Our target was the ferric uptake regulation protein from an Acidobacteriota bacterium.

Target sequence: MHPPLATSLKVPPAGEENAQFRALLRRDGLRMTPERSIILEEIFKVEGHFQPDDLLVRFRTNGVRISRATIYRTLDLLVSCGLVRREIFTGGVHYERAHDVEGHAHHDHLVCISCSAIFEFHNSEIERLQEVVCREFDFEPHSHSHQISGLCAGCRQRAAAV

Starting minibinder: MKVEDRDPDELEEYEFLLRLIKKYQSIMTKEEIERIFEKHGFTLEDIPYLSKEEMDKIIDDISDLHAPYWAKVYYEIKEELENQ

Predicted starting complex, target first:
Amino acid sequence: MHPPLATSLKVPPAGEENAQFRALLRRDGLRMTPERSIILEEIFKVEGHFQPDDLLVRFRTNGVRISRATIYRTLDLLVSCGLVRREIFTGGVHYERAHDVEGHAHHDHLVCISCSAIFEFHNSEIERLQEVVCREFDFEPHSHSHQISGLCAGCRQRAAAV
Amino acid sequence: MKVEDRDPDELEEYEFLLRLIKKYQSIMTKEEIERIFEKHGFTLEDIPYLSKEEMDKIIDDISDLHAPYWAKVYYEIKEELENQ
């Protein structure tokens, strides 16, 4: 016997995420429609950043009928409840889960200002130091975002060769 | 049953569709818009009676014609609806 796979990172959204979304919906007088549930589940299958049309393509490929407008509206709701983060990159607006499948926050990016490459990172010492700062102010953290802009290795090599 | 007597999600879709058609009238002729409706068996007069699913099909066809423009149109309509 092994524990339930509730800690498995490849199952549909856990009850906490579903409950969080339902709570927002109730606050706004909205219901958990089948379309909203399907979008939530699909977001947990997408790794990294995506655009709303990426979801649309996935749904159409699988014969699932959800309008483009419904996808946009649901993503806005998911951002409002903290399950999804909206970021502006070169090339337009992108979305990602607020946490990875292991529960680590998807807040931290390196962005190359020359070629627009995006590198996702997680560093437990950075996370720990953020907790120290919050404690010093008696601050309850709910989320954070960390973007470092600079030059990737390839662009640095080109600049050095000039 | 008219969409305005239905739940909030169906009413929101109805109001969205009306504004979408209005914005696209500067880009598409009435006949082009009517052709999209006729593809699904509807006329413009049917709009108050369409289900959410039926409205979704029409919205998708309109948005697919101008997919790169869609994000701008969506946020403009959302802002207009929030300000009325």
């Amino acid at each position: 016997m092994h524990p339930p796979l509730a800690t498995s990172l490849k199952v549909p959204p856990a009850g906490e995420e579903n409950a969080q979304f339902r709570a927002l919906l109730r606050r706004d007088g909205l219901r958990m429609t089948p379309e909203r549930s399907i979008i939530l589940e699909e977001i947990f299958k997408v790794e990294g950043h995506f655009q709303p049309d990426d979801l649309l393509v996935r749904f159409r490929t699988n014969g699932v009928r959800i309008s483009r407008a419904t996808i946009y509206r649901t993503l806005d709701l998911l951002v409002s409840c903290g399950l999804v983060r909206r970021e502006i990159f070169t090339g337009g607006v992108h979305y990602e889960r607020a946490h990875d499948v292991e529960g680590h926050a998807h807040h931290d990016h390196l962005v190359c200002i020359s070629c627009s490459a995006i590198f996702e990172f997680h560093n437990s010492e950075i996370e720990r130091l953020q907790e120290v700062v919050c404690r010093e102010f008696d601050f309850e953290p709910h989320s954070h975002s960390h973007q470092i802009s600079g030059l990737c290795a390839g662009c640095r090599q080109r600049a050095a060769a000039v | 049953m008219k969409v305005e007597d239905r739940d909030p999600d169906e009413l929101e879709e109805y109001e969205f569709l009306l504004r979408l058609i209005k914005k696209y009238q500067s880009i598409m002729t009435k006949e082009e818009i009517e052709r999209i409706f006729e593809k699904h068996g509807f006329t413009l007069e049917d709009i108050p009676y369409l289900s959410k699913e039926e409205m979704d099909k029409i919205i998708d066809d309109i948005s697919d014609l101008h997919a790169p423009y869609w994000a701008k149109v969506y946020y403009e309509i959302k802002e207009e609806l929030e300000n009325q």

Every structure and every effect on binding here was a computational prediction, not a measurement.

We began with two substitutions in the binder, Ser63 to Met and Lys78 to Ser. Ser63 had hydrogen-bonded to the target's Arg68, and Lys78 had formed a salt bridge with its Asp76. Assessed for binding, this mutant was predicted to be weaker than the starting design. It could not be placed reliably on the target, perhaps because two polar contacts had gone at once.

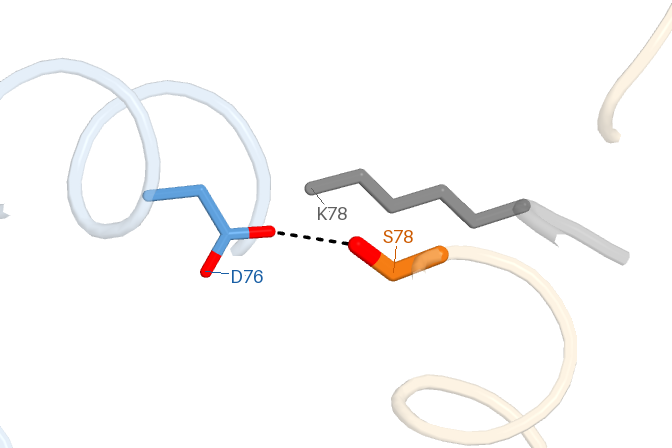
Lys78 to Ser beside target Asp76, with the old side chain in gray, the new one in orange and target residues in blue. Each close-up shows one of several predicted models, with close polar atoms joined by dashes; the discussion ignores those that don't recur across predictions.

Next came Asp7 to Asn, in a loop with no lasting target contact, and Asp56 to Glu, in helix 4 against the target's Ser67. This mutant was predicted to bind better and became the current lead. Glu56 kept Ser67 and added a hydrogen bond to target Thr70, plausibly through its longer reach, while Asn7 brushed target Arg31. The binder's Glu10 and Glu13 also gained salt bridges to Arg31 and Arg36, respectively.

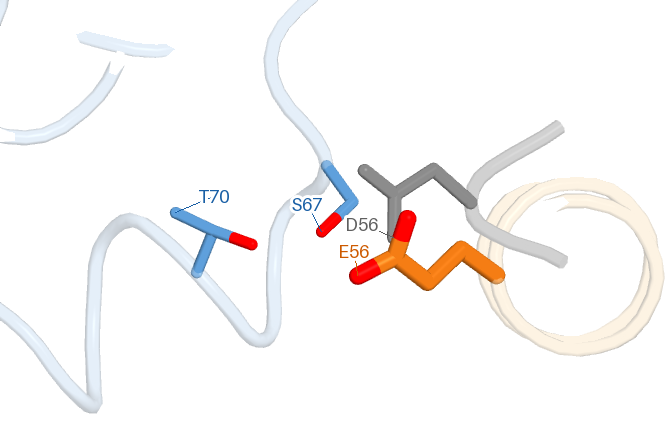
Asp56 to Glu, with target Ser67 and Thr70.

On that design we tried Leu20 to Ile and Asp64 to Leu. Leu20 had grazed target Ala69, while Asp64 had paired with target Arg60 and Arg68. Adding these substitutions was expected to make binding much weaker. No dependable complex emerged. Leucine cannot balance two arginines as a carboxylate can, which made position 64 the likelier cause.

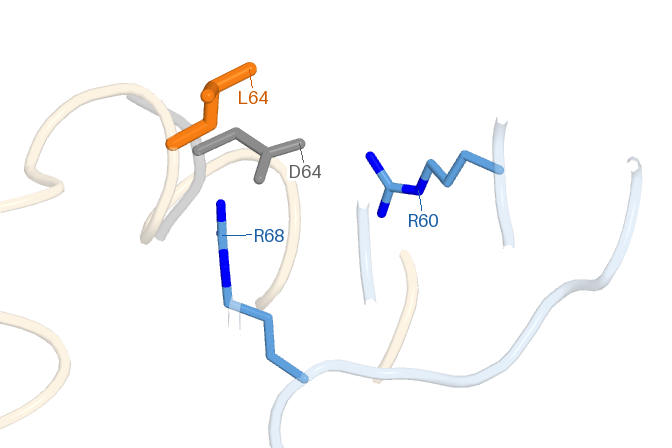
Asp64 to Leu, with target Arg60 and Arg68.

Then came Glu12 to Asp and Tyr74 to Ser. Glu12 had only skimmed target Arg73. Tyr74, in helix 5, had lain against the target's Tyr72, Arg73 and Asp76, hydrogen-bonding to Asp76 and the Arg73 backbone. Computed binding came out far below the current lead's. The binder's placement became uncertain, probably because serine was too small to replace that ring, though Asp12 may have contributed.

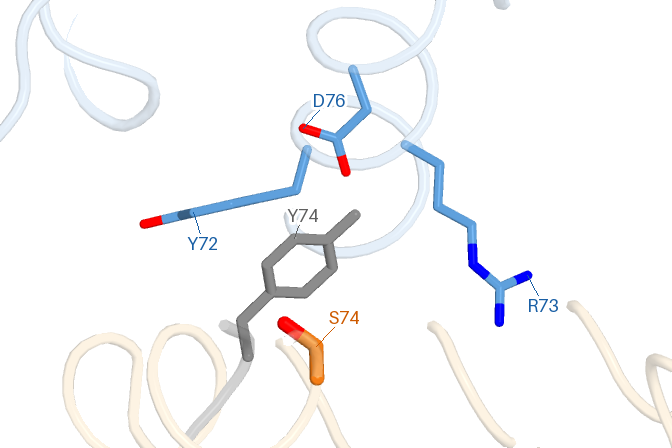
Tyr74 to Ser, with target Tyr72, Arg73 and Asp76.

Staying in helix 5, we tried Ala71 to Glu and Tyr75 to Phe. Ala71 had just reached target Tyr72, while Tyr75 had rested on that ring and hydrogen-bonded to target Tyr95. This mutant was predicted to bind far better and became the current lead, carrying both substitutions forward. Glu71 pressed against the target's Tyr72 and Val93, hydrogen-bonding to the former and to the backbone of the latter. Phe75 gave up the Tyr95 bond but nestled among Tyr72, Arg86 and Val93. Together they seemed to extend the grip from the target's helix onto its strands.

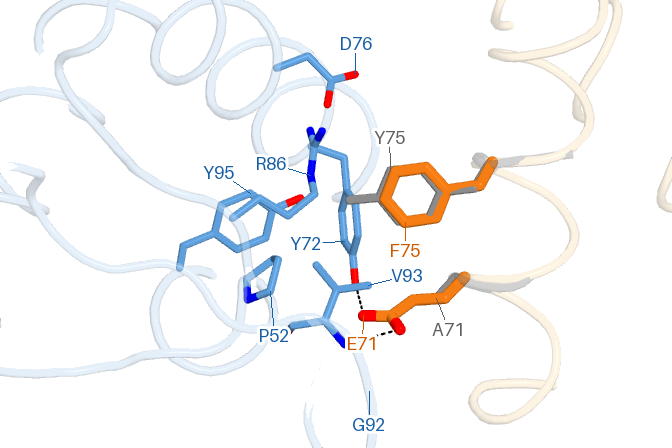
Ala71 to Glu and Tyr75 to Phe, with target residues including Tyr72, Arg86, Val93 and Tyr95.

The next mutant carried Glu13 to Ile and Ala67 to Pro. Glu13, in helix 1, had formed a salt bridge with target Arg36, while Ala67, in helix 5, had no regular partner. These changes were expected to weaken binding. Pro67 met target Arg68, but Ile13 held nothing consistently, suggesting that the lost charge pair mattered.

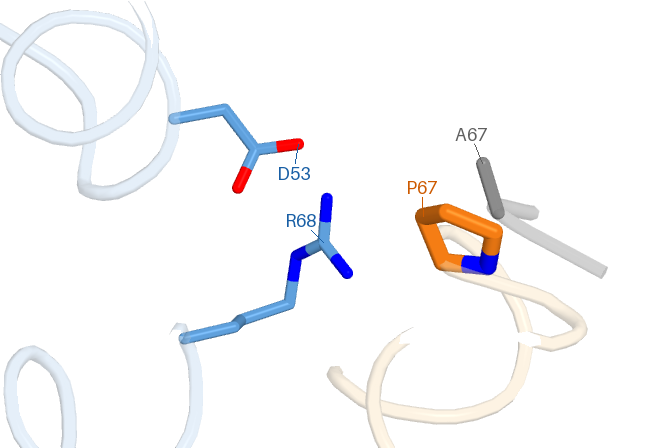
Ala67 to Pro, with target Asp53 and Arg68.

We then paired Ala67 to Pro with Leu20 to Ala, shortening the side chain that had grazed target Ala69. Predicted binding matched the current lead's, and neither substitution was kept. Ala20 lost that slight contact, Pro67 brushed the target's Asp53 and Arg68, and the binder's Glu13 settled against target Arg73. Proline thus seemed tolerable, pointing to Ile13 as the previous mutant's problem.

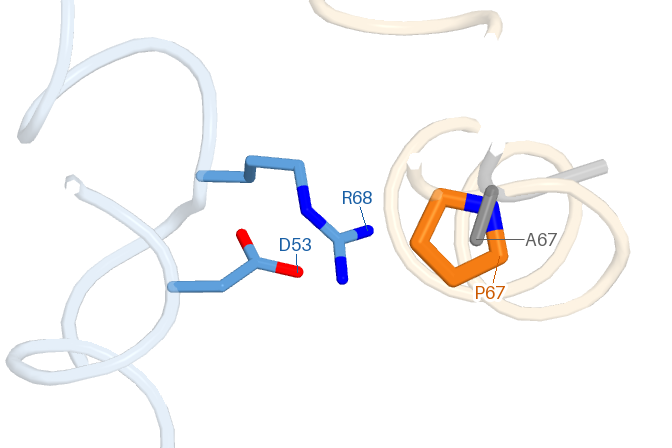
Ala67 to Pro in the Ala20 mutant, with target Asp53 and Arg68.

Next were Asn7 to Ser and Glu80 to Lys. Asn7 had lightly touched target Arg31, and Glu80, in helix 5, had stayed clear of the interface. This mutant was predicted to bind far worse. Neither new residue engaged the target, so the contacts did not explain the drop, although an acid-to-base swap might suit this arginine-rich surface poorly.

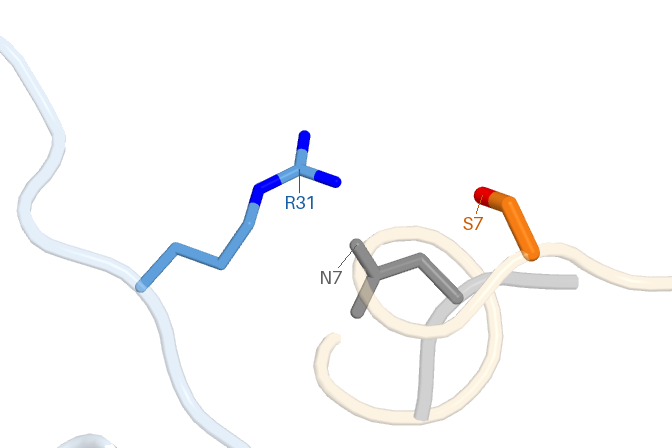
Asn7 to Ser, with target Arg31.

We returned to Glu13 to Ile, now with Asn7 to Asp, changing the residues that had met target Arg36 and Arg31, respectively. Adding this pair was expected to make binding much weaker. Asp7 drifted from Arg31, Ile13 leaned on target Arg73, and the binder's Asp9 gained a salt bridge to that arginine. Once again, nonpolar contact seemed a poor replacement for Glu13's charge pair.

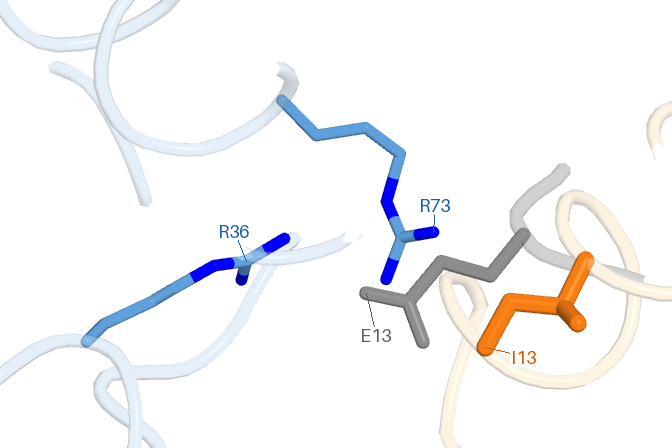
Glu13 to Ile, with target Arg36 and Arg73.

Then we tried Asp9 to Glu and Asp64 to Pro. Asp9, in helix 1, had touched target Leu30, hydrogen-bonded to the Arg31 backbone and paired with Arg36. Asp64 had bridged target Arg60 and Arg68. Modelled binding fell far short of the current lead's. Glu9 lost only the backbone bond, but Pro64 lost both salt bridges and merely grazed Arg68. The binder's Phe75 also slipped off target Tyr72 and Val93, perhaps because proline disturbed helix 4.

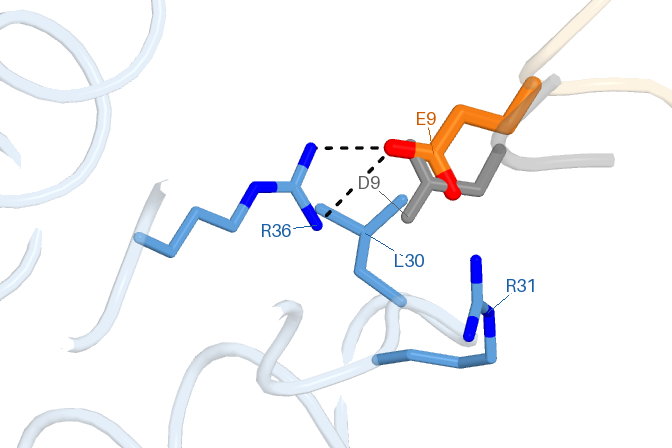
Asp9 to Glu, with target Leu30, Arg31 and Arg36.

Another helix 1 mutant combined Glu13 to Gln with Phe16 to Gly. Glu13 had paired with target Arg36, and Phe16 had lain against target Arg73. This one was predicted to bind far worse, and no trustworthy arrangement was found. A charge and a ring had gone together, and glycine may also have loosened the helix.

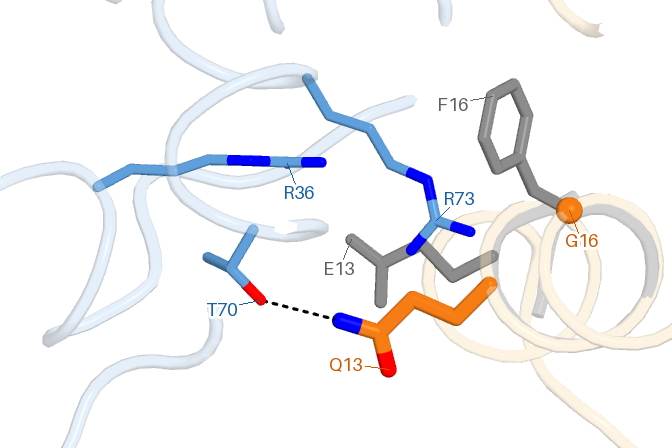
Glu13 to Gln and Phe16 to Gly, with target Arg36, Thr70 and Arg73.

We revisited Asp9 to Glu, at the target's Leu30, Arg31 and Arg36, alongside Asp64 to Arg, at its Arg60 and Arg68. These substitutions were expected to weaken binding greatly. Glu9 again missed the backbone bond, and Arg64 made only glancing contact with Arg68, probably repelled by like charges. Every replacement of Asp64 had fared badly, though none was tested alone.

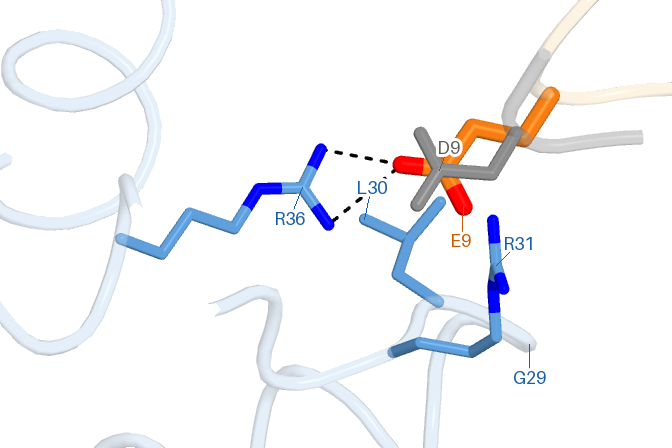
Asp9 to Glu, with target Gly29, Leu30, Arg31 and Arg36.

Next came Ser63 to Trp and Phe75 to Ile. Ser63 had hydrogen-bonded to target Arg68, and Phe75 had sat among the target's Tyr72, Arg86 and Val93. Binding was computed to be far weaker than the current lead's, with no reliable placement. Tryptophan, like methionine earlier, may have crowded a site suited to a small hydroxyl, and isoleucine lacked phenylalanine's flat face.

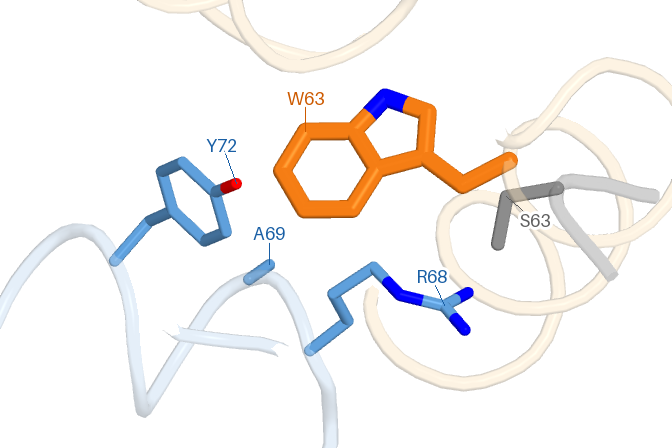
Ser63 to Trp, with target Arg68, Ala69 and Tyr72.

We also tried Lys22 to Glu, in helix 1, and Thr29 to Ser, in a loop. Neither old residue had any consistent target contact. The mutant was predicted to bind worse. The new residues stayed off the target too, so contacts offered no explanation.

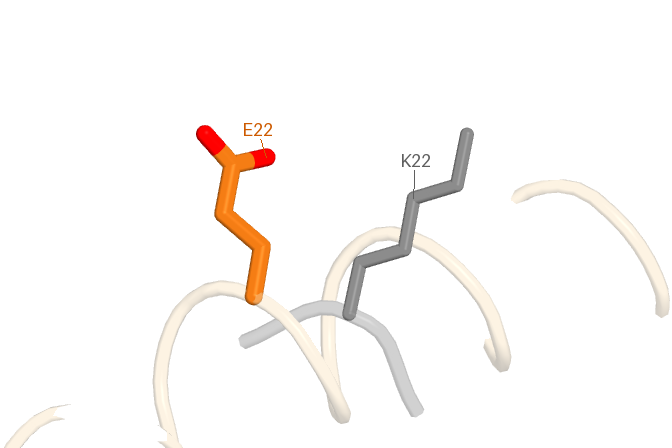
Lys22 to Glu, with the old binder laid onto the new pose and no target residue close enough to draw.

Back in helix 5 came Glu71 to Tyr and Tyr74 to Arg. Glu71 had held target Tyr72 and Val93, and Tyr74 had spanned target Tyr72, Arg73 and Asp76. Adding these was expected to make binding much weaker. The modelled complex became unreliable. Both residues' hydrogen bonds were presumably disrupted, and Arg74 would have brought positive charge beside the target's Arg73.

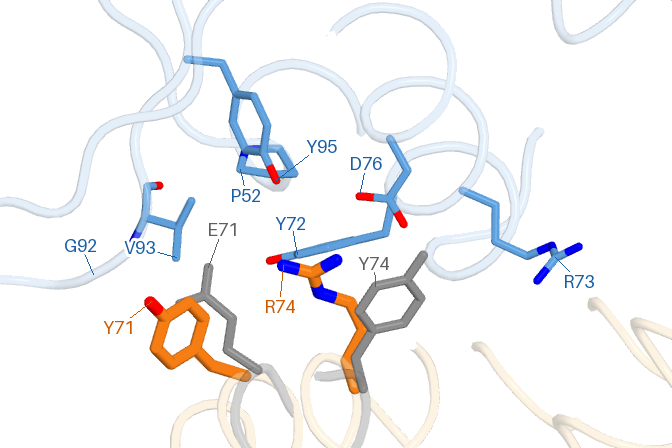
Glu71 to Tyr and Tyr74 to Arg, laid onto the earlier design's pose, with target residues including Tyr72, Arg73, Asp76 and Val93.

We then combined Asn7 to Asp, at the light contact with target Arg31, and Ser26 to Glu, at a helix 1 position away from the target. Predicted binding was about the same, so the current lead stayed. Asp7 still brushed Arg31, and Glu26 found no partner. This suggested that Glu56 mattered more than Asn7 in the early gain, and that Ile13, rather than Asp7, was the liability when those two were paired.

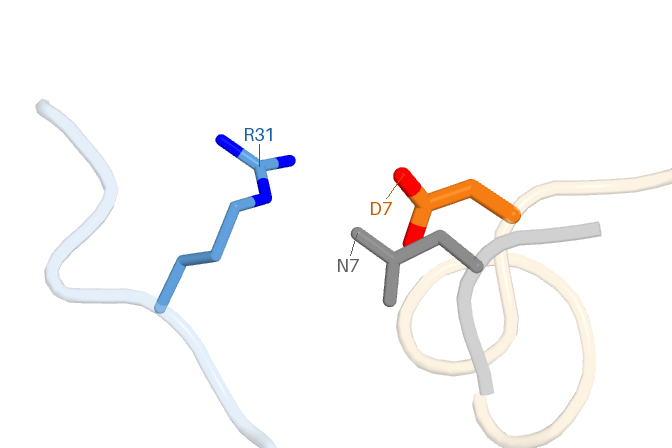
Asn7 to Asp, with target Arg31.

The best design overall carried Asp7 to Asn, Asp56 to Glu, Ala71 to Glu and Tyr75 to Phe, and was predicted to bind far better than the start, with a confidently modelled interface.

Final sequence: MKVEDRNPDELEEYEFLLRLIKKYQSIMTKEEIERIFEKHGFTLEDIPYLSKEEMEKIIDDISDLHAPYWEKVYFEIKEELENQ

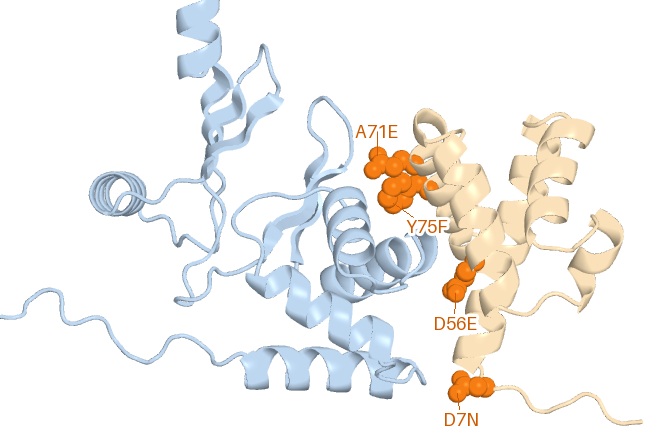
The whole final complex, with the target in pale blue, the binder in pale orange and the side chains that differ from the start as orange spheres.

So what did this target want? The predictions favored acids facing its arginines: the binder's Asp9 and Glu13 at Arg36, and Asp60 and Asp64 around Arg60 and Arg68. Nearby, they favored a small polar Ser63 at target Arg68 and a Glu56 long enough to reach target Ser67 and Thr70. The binder's rings supplied the packing, with Phe16 against target Arg73 and Trp70, Tyr74 and Phe75 around target Tyr72, while Glu71 hydrogen-bonded to that tyrosine and the Val93 backbone.

Because substitutions came in pairs, these preferences remained inferences. With that caution, the predictions argued against removing the acids at binder positions 13 and 64, adding bulk at 63, stripping the rings from 16, 74 or 75, and placing positive charge opposite the target's arginines.